Mutating a minibinder against a Microcystis sigma-70 region 2 protein

The target is an RNA polymerase sigma-70 region 2 domain-containing protein from Microcystis.

Target sequence: MLLSLNKTQNNSRQKHQSVTAEANLLKQLSLGEQKAFWSLWLSHQEYLYCRCINWMGGNRKDAEEALSRATIKAWEKLPIHAEKITNPQAWLTRMTHNVCVDIHREN

Starting binder sequence: YERGFREMSPEDQKAFLEFLSNLSPGMARTFRRFRSNPELLEAFLAEAFDALRDDGDNADIREFRRRLRA

This is the structural model for those sequences.
């Protein structure tokens, strides 16, 4: 879906997001259709960014670094794990949180 | 047939990169992570463009494509 997919929805990704649509994207990823990564990632990235802001204490630069690392890790790992993921938002959030922890250790 | 990312001019490819950079926080940093591997960056961008092009509900890519046609 979108970058927030739809500013026309008053900037919430909620009411037209479908668990079935995300399950289809995960199936596509598990079958090697890597471009499904982008549809899935962009529908979650705003939420994940907000979580990174909170985890990094409001530091926008560190949050952008965290989201950047998380993008590449998700790009690499989602196809590998897609078949077993039942809650993609939770999975992505956990992975992104681990990135934030790594950045805290480096600071 | 709709053109893919690799068939775009270098100027339009750069415009797409800037479009993506404004769409997702940290995306410019992501592109910098590929600075030693431009072929991976190109693949990353081409996959993004193909995915967004094929998503019929994505208004942002439709607007980007309209701007390329202007």
């Amino acid at each position: 879906m979108l970058l927030s997919l739809n500013k026309t929805q008053n900037n919430s990704r909620q009411k037209h997001q479908s668990v079935t649509a995300e399950a289809n994207l995960l199936k596509q990823l598990s079958l090697g259709e890597q471009k499904a990564f982008w549809s899935l990632w962009l529908s979650h990235q705003e939420y994940l960014y907000c979580r990174c802001i909170n985890w990094m204490g409001g530091n926008r630069k560190d949050a952008e670094e965290a989201l950047s690392r998380a993008t590449i890790k998700a790009w690499e790992k989602l196809p590998i794990h897609a078949e077993k993921i039942t809650n993609p938002q939770a999975w992505l959030t956990r992975m992104t949180h681990n990135v934030c922890v790594d950045i805290h250790r480096e600071n | 047939y709709e053109r893919g990312f690799r068939e775009m001019s270098p100027e339009d490819q750069k415009a797409f990169l800037e479009f993506l950079s404004n769409l997702s926080p940290g995306m410019a940093r992501t592109f910098r992570r590929f600075r030693s591997n431009p072929e991976l960056l190109e693949a990353f961008l081409a996959e993004a463009f193909d995915a967004l092009r094929d998503d019929g509900d994505n208004a942002d890519i439709r607007e980007f494509r309209r701007r390329l046609r202007a």

All structures and effects described here are model predictions, untested by experiment.

Mutant F34Y+E47P, compared with the starting design, shows a predicted loss in affinity. Originally, binder Phe34 rests against target Ile72 and Trp75, while Glu47 touches target Gln34 and hydrogen-bonds to Trp75. The mutant cannot be placed reliably on the target. Proline removes that hydrogen-bonding side chain and may distort helix 3, although the tyrosine could also contribute. The starting design remains the reference, the best design so far.

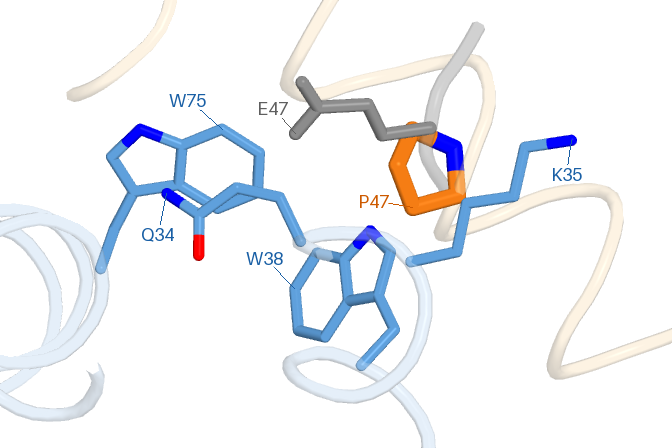
E47P beside target Gln34, Lys35, Trp38 and Trp75, with the old side chain gray, the new one orange and target residues blue. Each close-up shows one of several predicted models, with close polar atoms joined by dashes; some don't hold up in repeat predictions, and the text doesn't count them.

The predicted grip of L23R+A51Y+D60E on the target loosens, and the mutant is discarded. In the reference, Leu23 only grazes target Gln45, Asp60 has no lasting contact, and Ala51 lies against target Lys35 and Trp38. No dependable complex emerges. Tyrosine may be too bulky for the alanine's space, but the mutations cannot be judged separately.

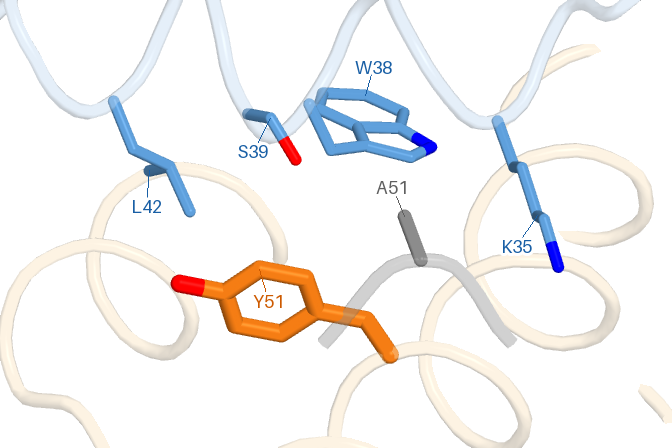
A51Y beside target Lys35, Trp38, Ser39 and Leu42.

Following L40R, the binder is predicted to bind more strongly. Leu40, in helix 3, has no persistent contact, whereas arginine lies against target Trp75 and forms a salt bridge with Glu76. This single mutation earns the credit, probably because a long, positive side chain reaches an acidic partner that leucine cannot use. The mutant becomes the reference.

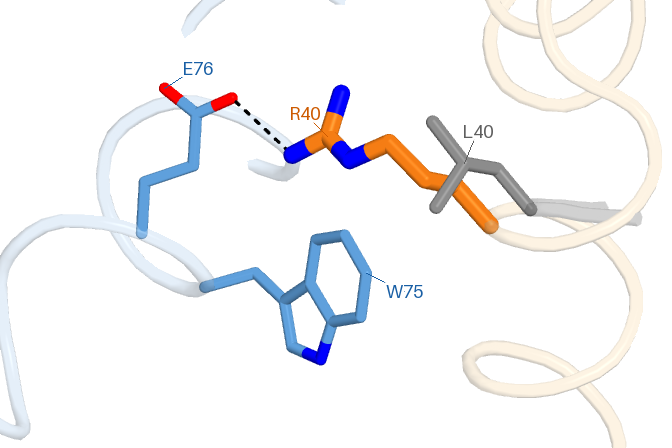
L40R beside target Trp75 and Glu76.

Relative to that reference, T30V+F34L+A43R is predicted to favor complex formation. In helix 2, Thr30 hydrogen-bonds to target Ser68 and touches Thr71 and Ile72; the similarly shaped valine gives up the hydrogen bonding but fits against the same residues. Leu34 retains the phenylalanine's contacts with target Ile72 and Trp75. Arg43, unlike the alanine it replaces, reaches Trp75, which Arg40 now leaves. Nonpolar packing around Ile72 may explain the gain, but no mutation is isolated. All three are carried forward.

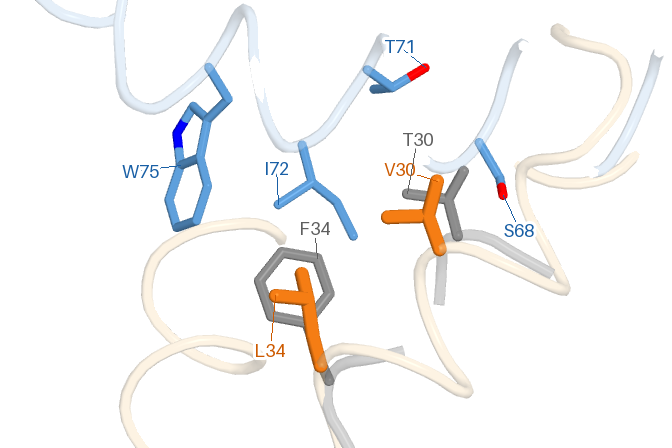
T30V and F34L beside target Ser68, Thr71, Ile72 and Trp75.

The model classes E47Q+A48G as strongly affinity-reducing. In the reference, Glu47 hydrogen-bonds to target Trp75 and Ala48 sits against Trp38; the mutant has no trustworthy binding position. Glycine removes the methyl group facing Trp38 and tends to destabilize helices, either of which could matter. The reference is unchanged.

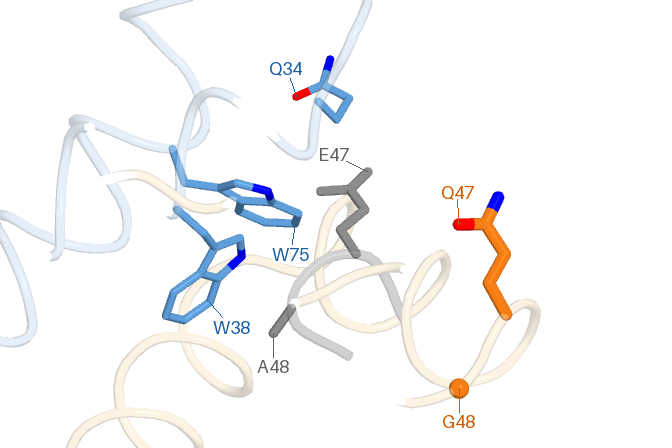
E47Q and A48G, overlaid on the earlier pose, beside target Gln34, Trp38 and Trp75.

Mutant E47Q+A51V shows a predicted gain in affinity and becomes the reference. Gln47 keeps the glutamate's hydrogen bond to target Trp75, adds one to Gln34 and touches Lys35. Its amide can both donate and accept hydrogen bonds, which suits these neighbors. Val51 presents more nonpolar surface than alanine to target Lys35 and Trp38, although binder Asp54 loses its salt bridge with Lys35. Since E47Q appears in both mutants, A48G is the likelier cause of the preceding loss.

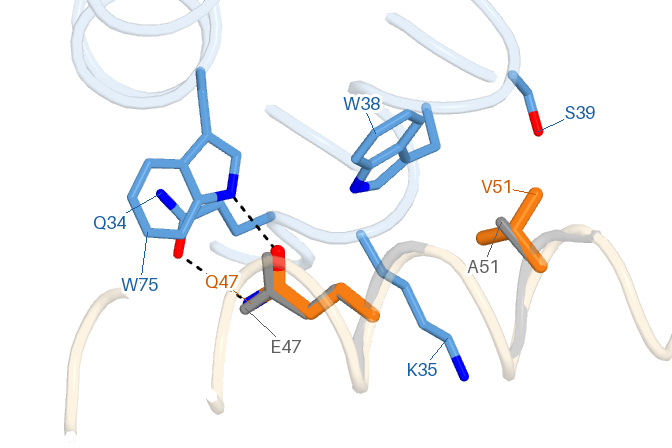
E47Q and A51V beside target Gln34, Lys35, Trp38, Ser39 and Trp75, with the old binder overlaid on the new pose.

The modelled grip of L23N+R65L tightens, and both mutations are kept. The backbone of Leu23, in helix 1, hydrogen-bonds to target Gln45, whereas Asn23 only brushes the target's N-terminal residues. Binder position 65, in helix 4, has no lasting contact as either arginine or leucine. Binder Asp60 gains a salt bridge with target Lys7, but other contacts disappear, so the interface offers no clear explanation.

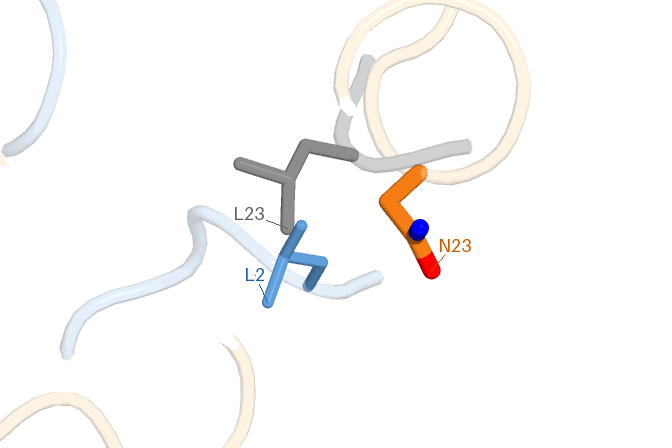
L23N beside target Leu2, with the old binder overlaid on the new pose.

Following R33L+Q47R, the binder is expected to bind much more weakly. In the reference, Arg33 forms a salt bridge with target Glu65 and lies along Arg69 and Ile72, while Gln47 hydrogen-bonds to Gln34 and Trp75. The model finds no convincing arrangement for the mutant. Leucine cannot make the salt bridge, and arginine at 47 would bring positive charge near target Lys35. Neither mutation is kept.

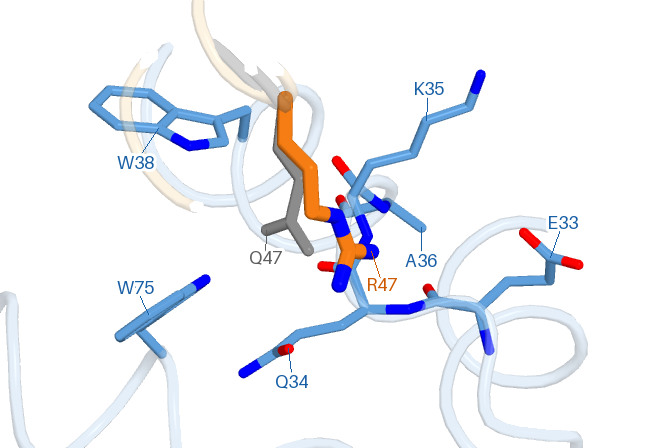
Q47R, overlaid on the earlier pose, beside target Gln34, Lys35, Trp38 and Trp75.

Relative to the reference, R33I+R43E is predicted to strongly disfavor complex formation and is rejected. Ile33 still touches target Arg69 and Ile72 but lacks the salt bridge with Glu65. Glu43 stays against target Trp75 but loses the arginine's hydrogen bond to Gln34. The binder shifts, and its Ser24, Pro25 and Met27 lose contact with target Gln45, Tyr49 and Trp38, respectively. New salt bridges from binder Arg29 and Arg32 apparently do not compensate.

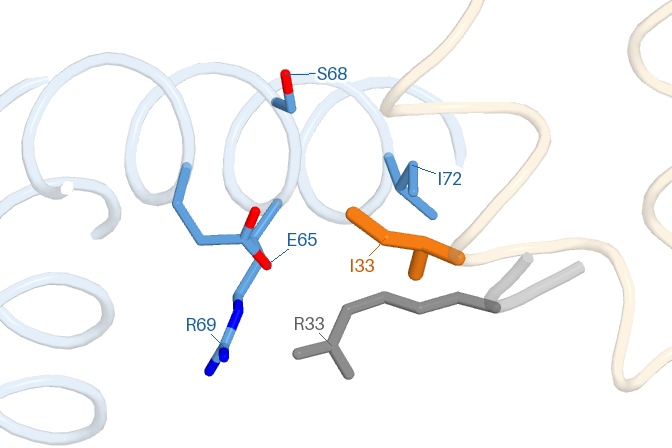
R33I beside target Glu65, Ser68, Arg69 and Ile72.

The prediction for R33T+V51A is affinity-reducing, so the reference stands. Thr33 keeps only the arginine's contact with target Ile72. Ala51 still meets target Trp38 but no longer Lys35, although Asp54 recovers its salt bridge there. Every replacement of Arg33 has now fared worse, suggesting that pairing with target Glu65 outweighs the nearby like charge of Arg69. Each, however, came with another mutation.

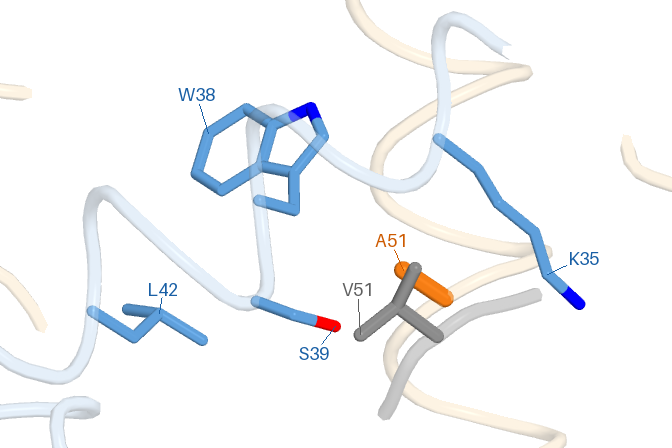
V51A beside target Lys35, Trp38, Ser39 and Leu42.

Mutant M27I+Q47L shows a large predicted loss in affinity and is dropped. Met27, in helix 2, lies against target Trp38, which the shorter, branched isoleucine scarcely reaches. Leu47 touches target Gln34, Lys35 and Trp75 but cannot reproduce the glutamine's hydrogen bonds. Both mutations keep or increase nonpolar character, so reach and hydrogen bonding seem to matter more here than hydrophobicity alone.

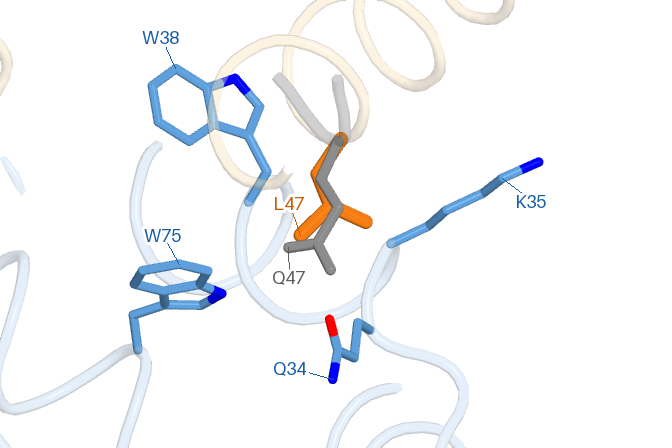
Q47L beside target Gln34, Lys35, Trp38 and Trp75.

The computed grip of G56P+I61F tightens, making it the reference. Loop position 56 has no lasting target contact before or after, and Phe61, in helix 4, loses the isoleucine's faint contact with target Leu2. Elsewhere, binder Pro25 regains target Leu67 and Asp60 loses its bridge to Lys7. These contacts do not account for the gain; a stiffer loop or better internal packing is one possibility.

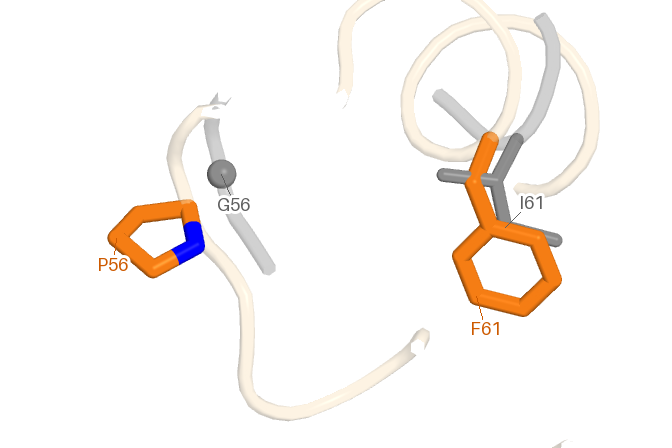
I61F and G56P, with no target residue near enough to be drawn.

Following F19Y+L34A, predicted binding is much weaker, and no reliable complex is obtained. In the reference, Phe19 in helix 1 has no persistent target contact, while Leu34 rests on target Ile72. Alanine may be too small to cover Ile72, and the tyrosine hydroxyl could disturb the binder's own fold. The mutant is set aside.

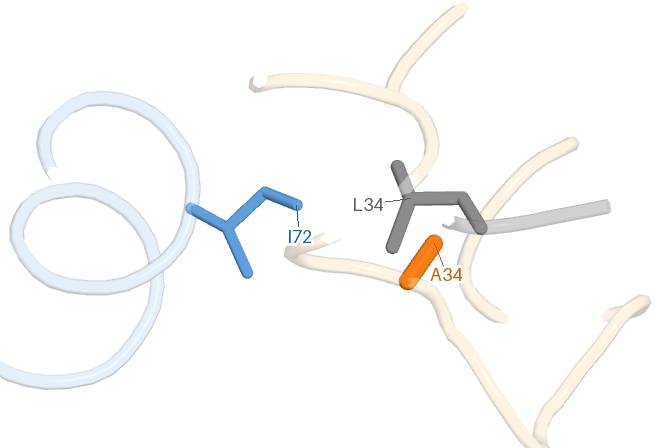
L34A, overlaid on the earlier pose, beside target Ile72.

Relative to the reference, P25I+G26A is expected to disfavor complex formation greatly, and it is not kept. In the loop before helix 2, Ile25 retains the proline's contacts with target Tyr49 and Leu67 and adds Gln45 and Glu46. Ala26 presses against target Glu64, Leu67 and Ser68, where glycine makes only glancing contact. Added contact therefore does not guarantee improvement. Proline and glycine may support a backbone turn that their replacements strain.

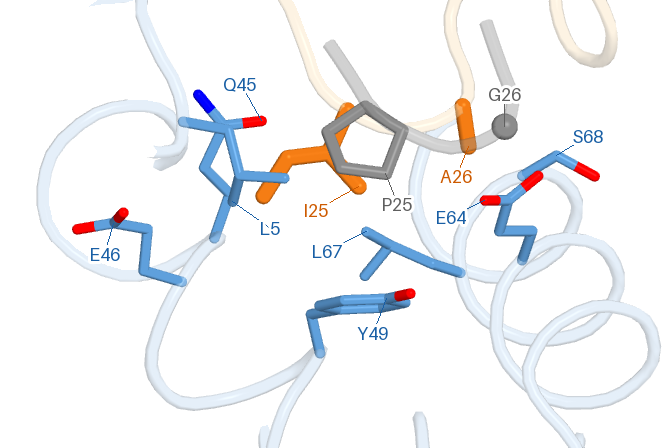
P25I and G26A beside target Gln45, Glu46, Tyr49, Glu64, Leu67 and Ser68.

The model classes L34I as affinity-reducing, and leucine is retained. Both side chains touch target Ile72, so the contacts do not explain the difference. Isoleucine branches closer to the backbone, which may suit helix 2 or the local packing less well.

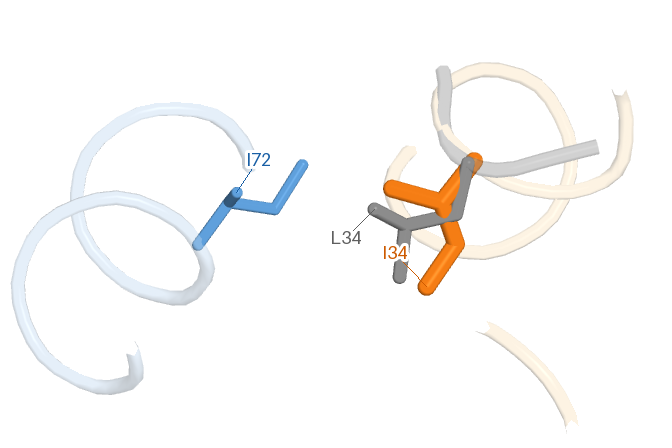
L34I beside target Ile72.

Mutant N23E+F44V shows a large predicted loss in affinity. Position 23 remains marginal to the interface as glutamate. Phe44, in helix 3, spans target Trp38, Thr71 and Trp75 and has a backbone hydrogen bond to Trp38. Valine still touches the tryptophans but loses Thr71 and that bond, while binder Ala48 parts from Trp38. Removing the ring is the more plausible cause, though it is not tested alone. The reference stays.

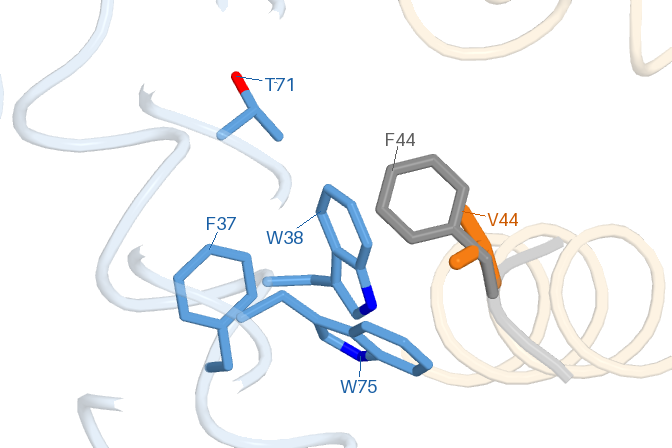
F44V beside target Phe37, Trp38, Thr71 and Trp75.

The best design is thus the reference established by G56P+I61F. It carries L23N+T30V+F34L+L40R+A43R+E47Q+A51V+G56P+I61F+R65L, has a confidently modelled interface, and is predicted to bind far better than the starting design.

Final binder sequence: YERGFREMSPEDQKAFLEFLSNNSPGMARVFRRLRSNPERLERFLAQAFDVLRDDPDNADFREFLRRLRA

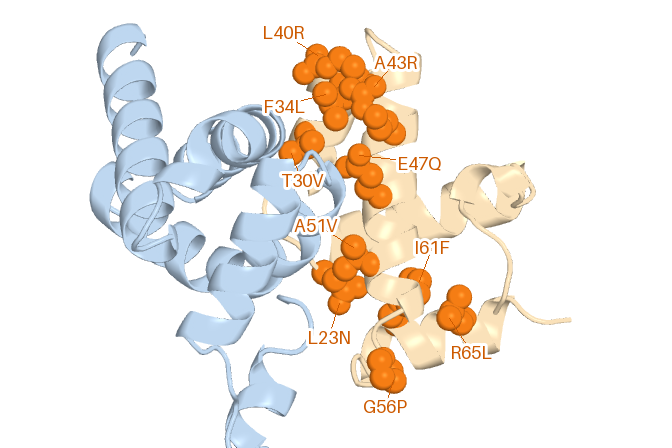
The final complex, with the target pale blue, the binder pale orange and side chains that differ from the start as orange spheres.

The predictions favor a binder whose helices 2 and 3 cover target Trp38, Ile72 and Trp75 with well-fitted nonpolar side chains: long methionine at 27, valine at 30 and 51, leucine at 34, an aromatic ring at 44 and small alanine at 48. Around these, they favor Arg40 paired with target Glu76, the clearest individual gain, along with Arg29 and Arg33 facing target Glu65, Arg43 against Trp75, and Gln47 hydrogen-bonding to target Gln34 and Trp75. The binder's Ser24, Pro25 and Gly26 loop is best preserved beside target Gln45, Tyr49 and Leu67.

The predictions disfavor isoleucine at binder position 34. With less certainty, because the mutations came in combination, they also disfavor replacing Arg33, shrinking the side chains at 27, 34, 44 or 48, placing tyrosine at 51, and putting proline, arginine or leucine at 47.